Scientist: The target is a FaeA-like protein: MSRCHQSTSTAAFVSIQSAMAHLERVVLKVLDEYPDGLTVDETCARAEYPRYSLQPRFTALKDRRVIRDTGLRRPNVSGRNAIVWRACHHDRREAQA

The starting antibody Fv, numbered sequentially along each chain, is: VH: QVQLQESGPGLVKPSETLSLTCTVSGFDIKSYNGHWVRQAPGKGLEWLGVIDSGGDTYYNTPFTSRLTISVDTSKNQFSLKLSSVTAADTAVYYCAREQDTYFDHWGQGTLVTVSS VL: EIVLTQSPDFQSVTPKEKVTITCRASQSVGKGLHWYQQKPDQSPKLLIKHISELVSGIPSRFSGSGSGTDFTLTINSLEAEDAATYYCQQTKKSPATFGQGTKLEIK

This is the structural model for those sequences.
């Protein structure tokens, strides 16, 4: 299971967002609004982008450790269980609470 | 260097299946979305469909019953099959790589003529 | 489906002149609007991505602007080599769609 970037602060998170490609910022903005996490399909519905456009962004964001797999699964449009993704900065906010 | 190249028969009989292959080099097709676009002679560009990096396919509405896009990752190729062709399917067919929604690299295109 | 309507369909132009091509979308396309150049017997070539981002290697005389549903490609001092057909594309909603094209010829 992918882990969050250890040094990510709120300021570093904002800086990462401003340096990103357009669709990576779109994904992160949507995930920021949903702390409990979203699947790719749920993210696409809210962002109003096709799945094939946003799906590669999740891999890039996971590899940078700015989003993580929650371990939860929900059905996608095809009925197969899909990863529920979460923005890593929510983990830091919860730890501070 | 990123390259895409279309290949396949240039002449197809009506009612038969048009079959094309896009061979890519300089990148791994598992890491990108691959698109098919066509252009009838003297006409504009028409998007046909895409196979995404996860292997799922999405087709333009008029083609959903006739179009199949597939991938062979071991050969770094993706392919198009269009069944039940008519003269209206005569076009130059392009494959293209998607980067952040735009198509940053295109093949040279191959003309397919549907004729008796 | 989002329809893209370009204007003009055709324009005959003198070198060094400023050329403006418009693209109007039937509904908002956000940042998912791109411009391609296609010369005769060639594949399309990406010029501008995400409305206004000039692609590396494309001359600075090309620029893009617009928002929402109204977009513009500008060639600021046309060169002879710019004779081509130009297409806008939206990728915000599936299916991806292209404008009908604008053909530029040199006088």
């Amino acid at each position: 299971m992918s882990r969050c970037h250890q040094s990510t602060s709120t300021a570093a998170f904002v800086s990462i967002q401003s340096a990103m490609a357009h669709l990576e910022r779109v994904v992160l903005k949507v995930l920021d609004e949903y702390p409990d996490g979203l699947t790719v399909d749920e993210t696409c519905a809210r962002a109003e982008y096709p799945r094939y456009s946003l799906q590669p962004r999740f891999t890039a964001l996971k590899d940078r450790r700015v989003i993580r797999d929650t371990g939860l699964r929900r059905p996608n449009v095809s009925g197969r269980n899909a990863i529920v993704w979460r923005a890593c900065h929510h983990d830091r906010r919860e730890a501070q609470a | 260097q990123v390259q895409l190249q279309e290949s396949g028969p240039g002449l197809v009989k009506p009612s038969e299946t048009l079959s094309l292959t896009c061979t890519v080099s300089g990148f791994d097709i598992k890491s990108y979305n691959g698109h098919w676009v066509r252009q009838a002679p003297g006409k504009g560009l028409e998007w046909l469909g895409v196979i995404d990096s996860g292997g799922d396919t999405y087709y333009n509405t008029p083609f959903t019953s006739r179009l199949t896009i597939s991938v062979d990752t071991s050969k770094n190729q993706f392919s198009l099959k269009l069944s039940s062709v008519t003269a209206a399917d005569t076009a130059v067919y392009y494959c293209a790589r998607e980067q952040d929604t735009y198509f940053d690299h295109w093949g040279q295109g191959t003309l397919v003529t549907v004729s008796s | 489906e989002i329809v893209l309507t370009q204007s003009p369909d055709f324009q005959s132009v003198t070198p060094k002149e400023k050329v403006t091509i418009t693209c109007r979308a039937s509904q908002s396309v956000g940042k998912g609007l791109h411009w391609y150049q296609q010369k005769p017997d060639q594949s399309p070539k990406l010029l501008i991505k995400h409305i206004s981002e000039l692609v590396s290697g494309i001359p600075s005389r090309f620029s893009g602007s617009g928002s929402g549903t109204d977009f513009t490609l500008t060639i600021n001092s046309l060169e002879a080599e710019d004779a081509a057909t130009y297409y806008c594309q939206q990728t915000k909603k599936s299916p991806a769609t292209f404008g009908q094209g604008t053909k530029l010829e040199i006088k």

Every structure and binding effect here is a computer prediction, not a measurement.

What does light-chain H50→D/S94→I do?

Colleague: It makes the design less likely to bind, by the model. Neither version has a reliable pose on the target, so contacts cannot explain the drop. The starting design remains the baseline.

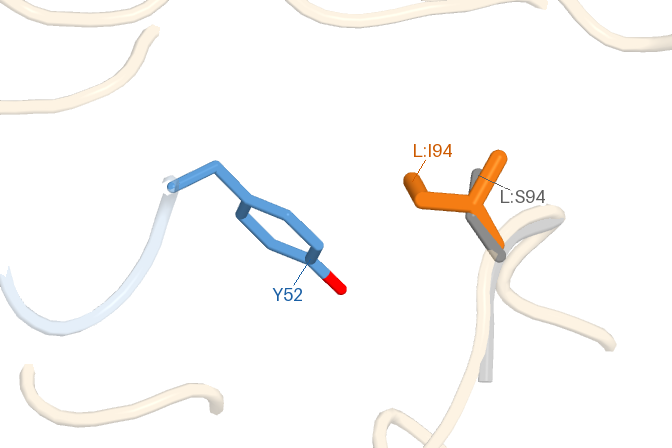
Light-chain S94→I near target Y52, with the old binder laid onto the new pose, the old side chain gray, the new one orange and the target blue. Dashes in these pictures mark polar contacts in a single prediction; the text follows the consensus of the predictions, so the two can differ.

Scientist: How about heavy-chain V50→L/D100→I?

Colleague: Binding is again predicted to be less likely. One hydrophobic side chain grows and another takes the place of an acid, but the pose stays uncertain. Neither replacement is kept.

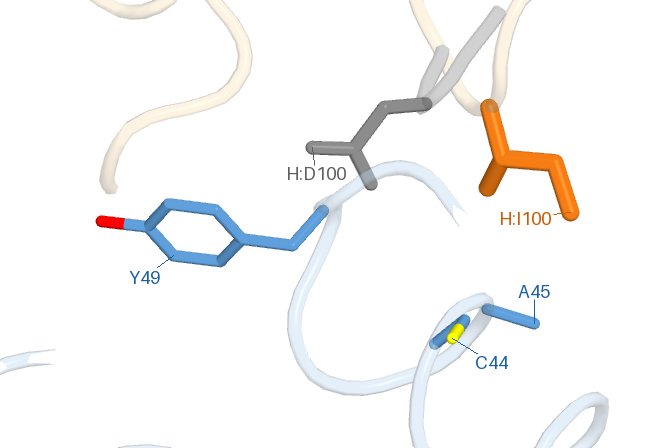
Heavy-chain D100→I with target C44, A45 and Y49, the old binder laid onto the new pose.

Scientist: And heavy-chain N33→F with light-chain K92→I?

Colleague: The model rates that less likely to bind, so the baseline stands. Two polar loop residues turn hydrophobic, with no dependable pose to show what they meet.

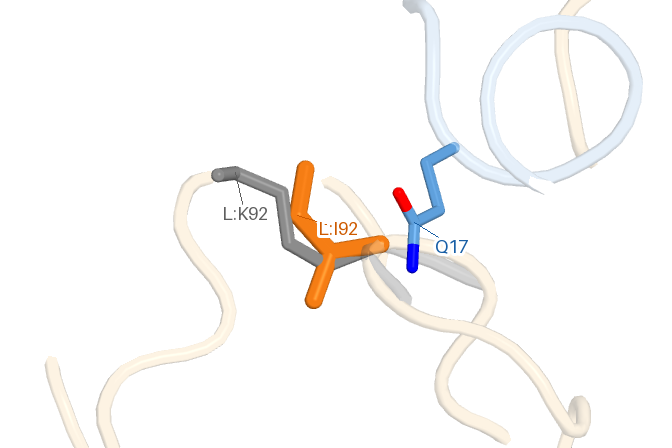
Light-chain K92→I with target Q17, the old binder laid onto the new pose.

Scientist: What comes of heavy-chain Y58→D/D100→A?

Colleague: A lower predicted chance of binding, and the pair is dropped. The second heavy-chain loop trades a ring for an acid while the third loses an acid, but the placement is too uncertain to give a structural reason.

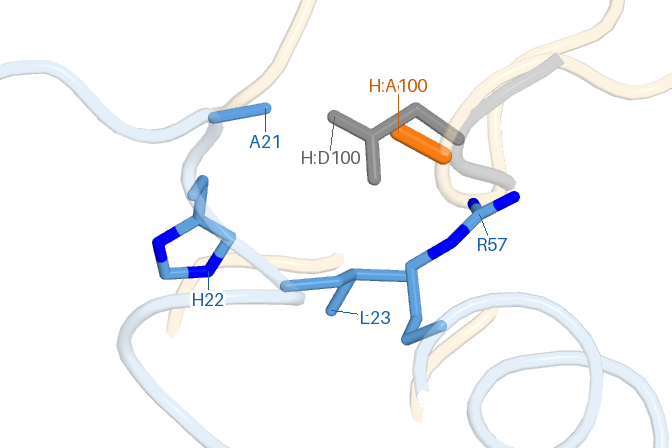
Heavy-chain D100→A with target A21, H22, L23 and R57.

Scientist: What happens with heavy-chain G54→V and light-chain G32→E?

Colleague: The design becomes far more likely to bind, by the model, and is the new baseline. A well-defined pose appears. Where glycine offered no side chain, light-chain E32 hydrogen-bonds to target H22 and Y49 and rests against both. Histidine and tyrosine can each donate a hydrogen bond to a carboxylate, so glutamate suits this spot. Heavy-chain V54 makes no consistent contact, which suggests the glutamate matters more, though this trial does not separate them.

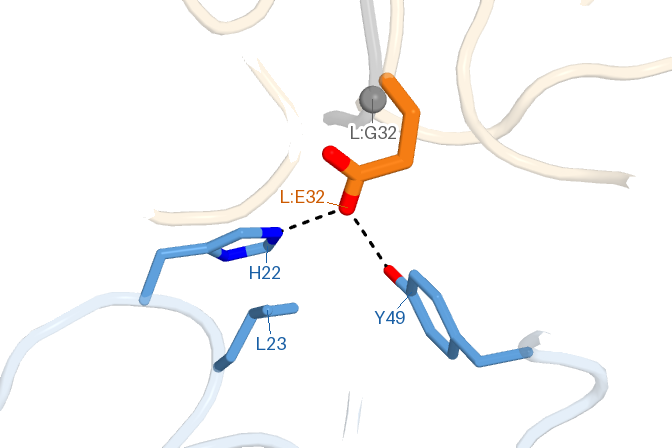
Light-chain G32→E with target H22, L23 and Y49.

Scientist: From there, what does heavy-chain S53→T/V54→D give?

Colleague: A design the model finds more likely to bind, so both replacements carry forward. Heavy-chain S53 only grazed target P56, whereas threonine, with its extra methyl group, sits against it. Heavy-chain D54 lies against target Q55 and hydrogen-bonds to it, something valine's side chain cannot do. Both matches, one nonpolar and one polar, plausibly contribute.

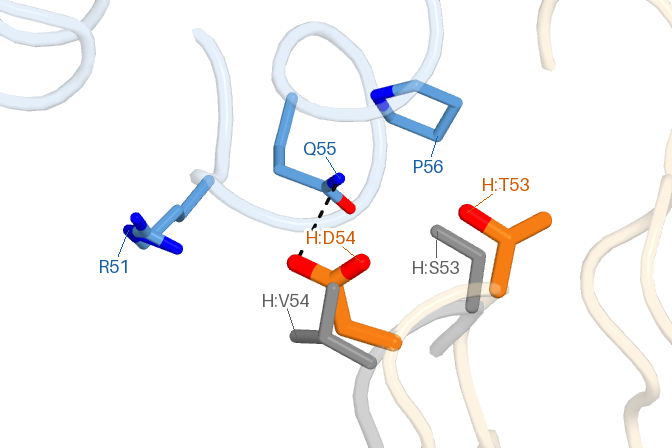
Heavy-chain S53→T/V54→D with target R51, Q55 and P56.

Scientist: How does light-chain K31→S/E32→N fare?

Colleague: It is less likely to bind, by the model, and is set aside. Light-chain S31 hydrogen-bonds to target H22, where lysine leaned against it. Light-chain N32 keeps its bond to target Y49 but no longer engages H22. The shorter, neutral asparagine seems unable to span both rings as glutamate does.

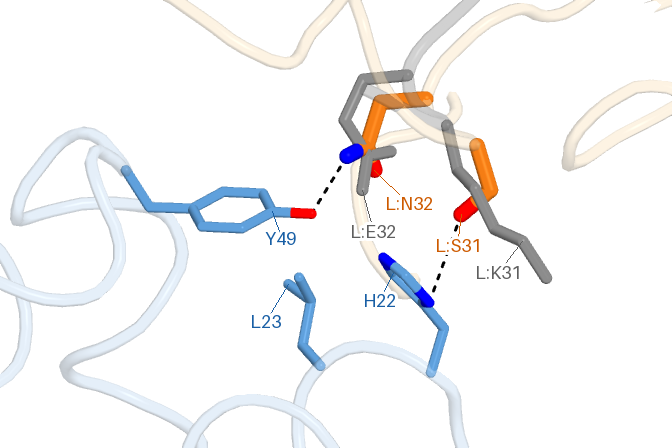
Light-chain K31→S/E32→N with target H22, L23 and Y49.

Scientist: What about heavy-chain V50→I/D100→Y?

Colleague: Predicted binding becomes far less likely, and the baseline holds. Heavy-chain D100 hydrogen-bonds to the backbone of target H22 and L23 and forms a salt bridge with target R57. Backbone NH groups at the start of a helix are often free to meet a small acid. Tyrosine lies against target L23 and R57 but makes none of those polar links. The pose also shifts, heavy-chain I50 lacks valine's contact with target Y52, and heavy-chain T53 leaves target P56.

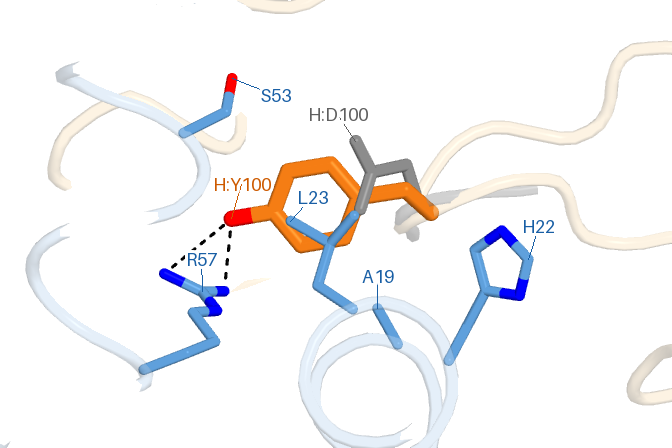
Heavy-chain D100→Y with target H22, L23 and R57, the old binder laid onto the new pose.

Scientist: And heavy-chain V50→W/Y58→S?

Colleague: Far less likely to bind, the model says, so neither stays. In the baseline, heavy-chain V50 and Y58 both press against target Y52, while the variant has no reliable pose. Tryptophan may crowd that tyrosine while serine removes an aromatic wall beside it.

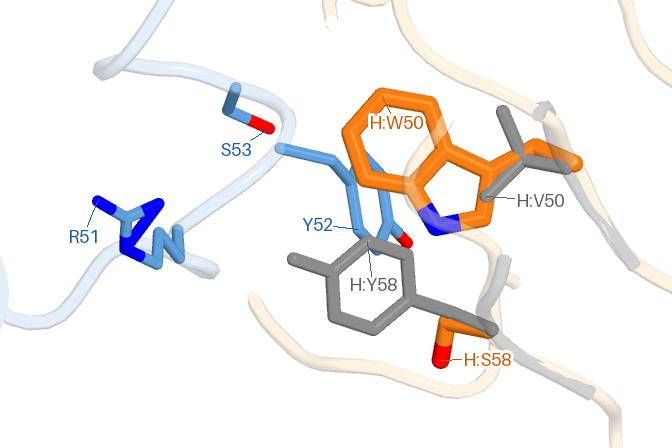
Heavy-chain V50→W/Y58→S with target R51, Y52 and S53, the variant laid onto the baseline pose.

Scientist: What is the result for heavy-chain D52→Y/Q99→L?

Colleague: The computed likelihood of binding falls sharply, and the pair is discarded. Heavy-chain D52 also sits against target Y52, whereas heavy-chain Q99 has no lasting target contact. The variant loses its defined pose, perhaps because a bulky ring does not fit where aspartate did, although the leucine could act indirectly.

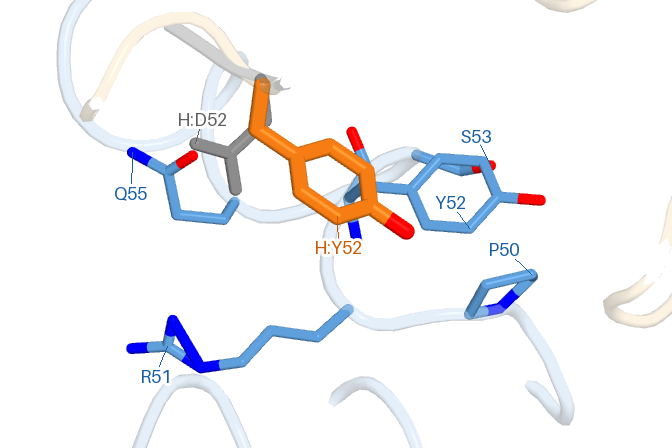
Heavy-chain D52→Y with target R51, Y52 and Q55, the variant laid onto the baseline pose.

Scientist: How about light-chain T91→A/A96→P?

Colleague: By the model, it is about as likely to bind as the baseline, which is retained. Before and after, light-chain position 91 only brushes target P50, and light-chain position 96 only brushes target Y52. Such marginal contacts may explain the tolerance.

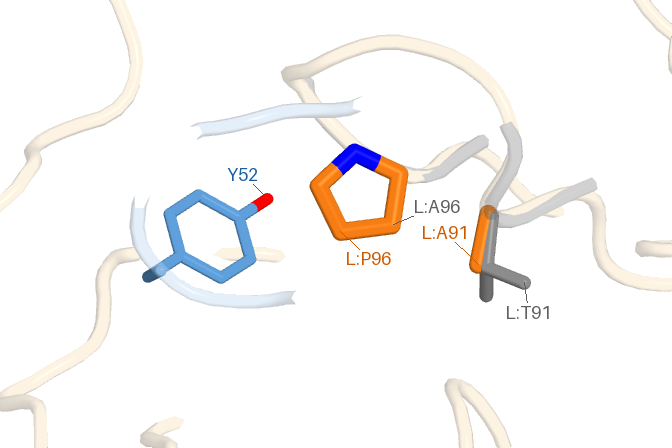
Light-chain T91→A/A96→P with target Y52.

Scientist: What does heavy-chain D52→Y/Y58→V do?

Colleague: It leaves the design far less likely to bind in the prediction, and is not kept. Two neighbours of target Y52 change at once, and no trustworthy pose remains. Both trials containing heavy-chain D52→Y lose the pose, which casts suspicion on it, but each includes a second replacement.

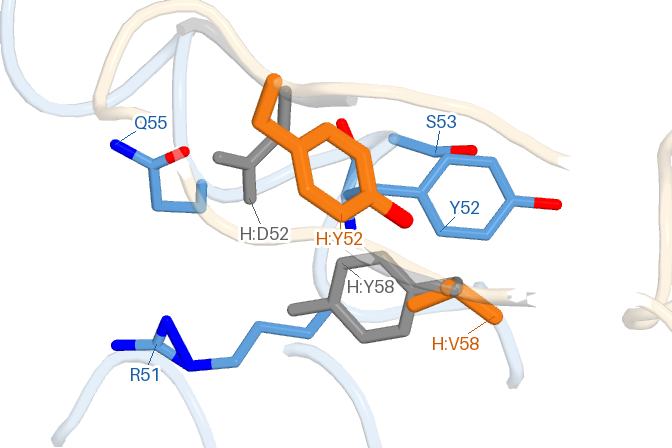
Heavy-chain D52→Y/Y58→V with target R51, Y52, S53 and Q55, the variant laid onto the baseline pose.

Scientist: And heavy-chain V50→I/Y58→R?

Colleague: The model judges binding far less likely, so the baseline is unchanged. Both new side chains still touch target Y52, but light-chain S94 loses its contact with target P50. That hardly accounts for so large a drop. One possibility is that arginine's positive charge is unwelcome near target R51.

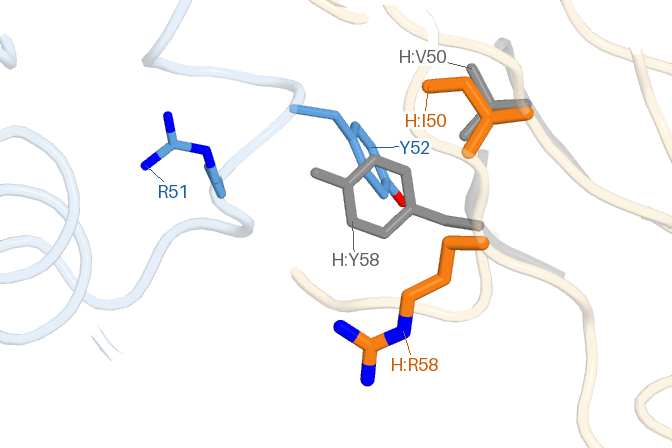
Heavy-chain V50→I/Y58→R with target R51 and Y52.

Scientist: What comes of heavy-chain G34→L/T101→G?

Colleague: This variant is more likely to bind, by the model, and becomes the baseline. Heavy-chain position 34 has no consistent target contact either way. Heavy-chain T101 rested on target L23, which glycine only skims, while neighbouring heavy-chain D100 gains a contact with target A21. Glycine may let the loop seat that aspartate more closely, and leucine may fill space within the antibody, but neither is tested alone.

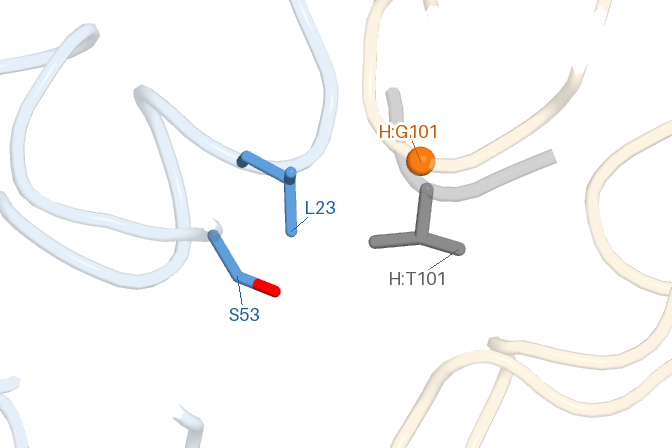
Heavy-chain T101→G with target L23 and S53.

Scientist: How does heavy-chain V50→S with light-chain E32→N compare?

Colleague: Its predicted chance of binding is far lower, and it is dropped. Heavy-chain V50 supported target Y52 and light-chain E32 bonded to target H22 and Y49, but now no pose is dependable. Shortening both side chains probably weakens two parts of the interface together.

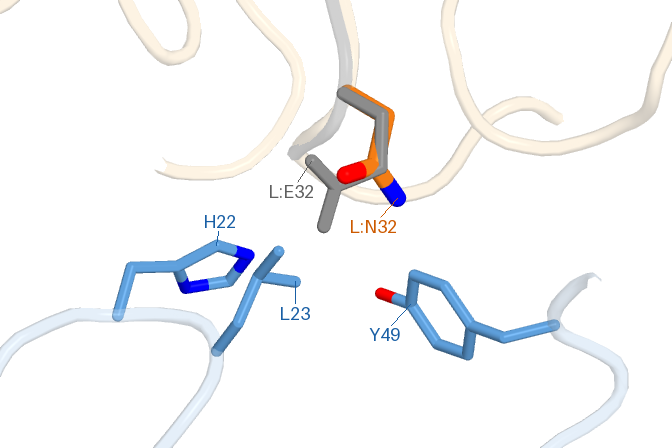
Light-chain E32→N with target H22, L23 and Y49, the variant laid onto the baseline pose.

Scientist: What about heavy-chain T53→L with light-chain H50→N?

Colleague: Binding is less likely, according to the model, so neither is adopted. Heavy-chain T53 in this baseline both touches target P56 and hydrogen-bonds to target Q55, and leucine keeps only the proline contact. Light-chain N50 still meets target H22, as histidine did. Packing is also lost between heavy-chain D52, D54 and D100 and target Y52, Q55 and A21, respectively, suggesting a looser fit overall.

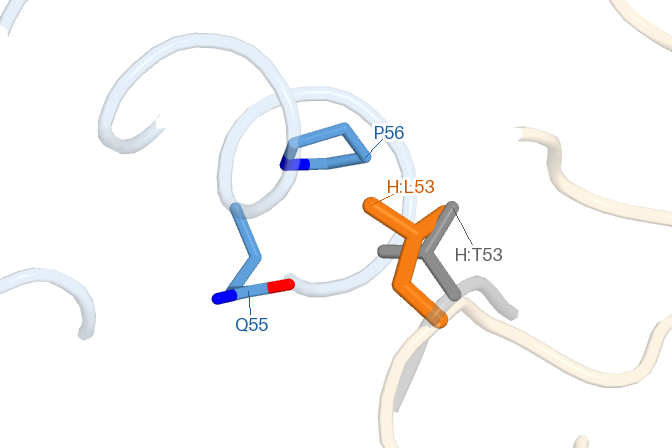
Heavy-chain T53→L with target Q55 and P56.

Scientist: And heavy-chain V50→I with light-chain E32→T?

Colleague: The model makes it less likely to bind, and the baseline stays. Heavy-chain I50 preserves the contact with target Y52. Light-chain T32 still touches target Y49 but loses glutamate's hydrogen bonds to target H22 and Y49, presumably for lack of reach. The salt bridge from heavy-chain D56 to target R51 disappears too.

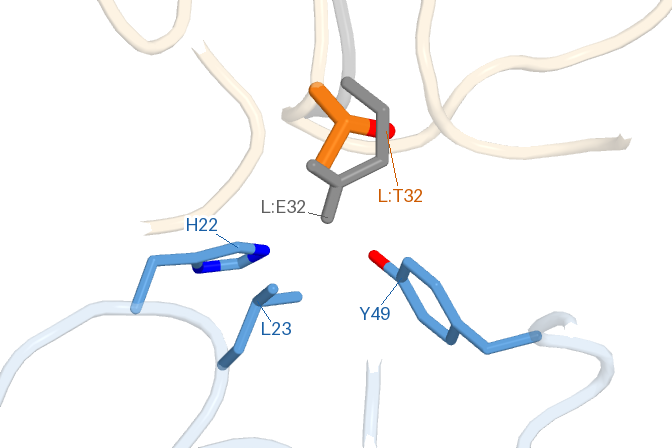
Light-chain E32→T with target H22, L23 and Y49.

Scientist: What happens with heavy-chain V50→M/D100→E?

Colleague: That design is far less likely to bind, by the model, and is not carried forward. Heavy-chain M50 still meets target Y52. Heavy-chain E100 keeps the backbone bond to target L23 and gains a salt bridge with target R57, but loses the backbone bond to target H22 and approaches the like charge of target E24. Heavy-chain T53 also slips off target P56, and heavy-chain D54 off target Q55. The acid's length appears to matter, though methionine may share the blame.

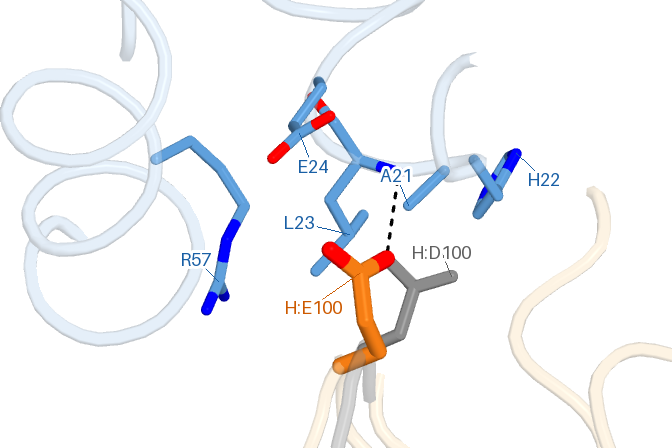
Heavy-chain D100→E with target A21, H22, L23, E24 and R57.

Scientist: Which design ranks best overall?

Colleague: The one carrying heavy-chain G34→L/S53→T/G54→D/T101→G and light-chain G32→E. It has a confidently predicted interface and, by the model, is far more likely to bind than the start.

Its sequence is: VH: QVQLQESGPGLVKPSETLSLTCTVSGFDIKSYNLHWVRQAPGKGLEWLGVIDTDGDTYYNTPFTSRLTISVDTSKNQFSLKLSSVTAADTAVYYCAREQDGYFDHWGQGTLVTVSS VL: EIVLTQSPDFQSVTPKEKVTITCRASQSVGKELHWYQQKPDQSPKLLIKHISELVSGIPSRFSGSGSGTDFTLTINSLEAEDAATYYCQQTKKSPATFGQGTKLEIK

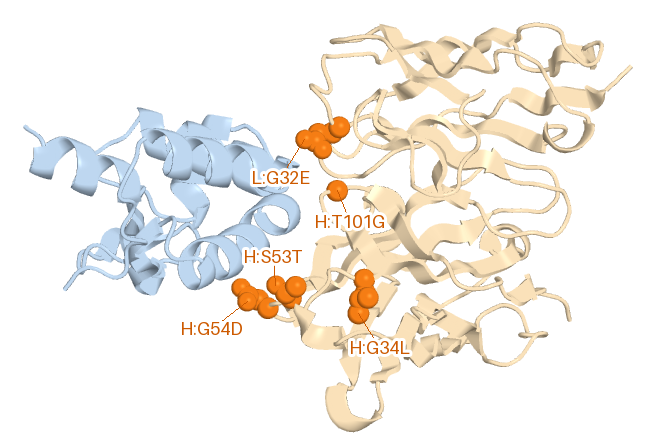
The whole final complex, with the target pale blue, the binder pale orange and side chains that differ from the start as orange spheres.

Scientist: So what does this target want from a binder?

Colleague: The predictions favor acids of particular lengths around target H22. Light-chain E32 spans target H22 and Y49, while the shorter heavy-chain D100 meets the backbone of target H22 and L23. Light-chain K31 and H50 flank that histidine, and light-chain K92 lies along target Y49 and bonds to the backbone of target A47 and E48.

They also favor a close fit around target Y52, from compact heavy-chain V50 and D52 and aromatic heavy-chain Y58, with hydrogen bonds from heavy-chain N33 and light-chain S94. Nearby, small polar side chains suit the surface: heavy-chain T53 and D54 engage target Q55, the threonine also covers target P56, and heavy-chain D54 and D56 pair with target R51. Heavy-chain L34 and G101 are favored together despite little direct contact.

Because replacements come in pairs, the cautions are inferences. The predictions argue against shortening light-chain E32, exchanging heavy-chain D100 even for glutamate, adding bulk at heavy-chain D52 or T53, or removing the ring of heavy-chain Y58. Every variant that replaces heavy-chain V50, with a larger or a smaller side chain, is less likely to bind, by the model.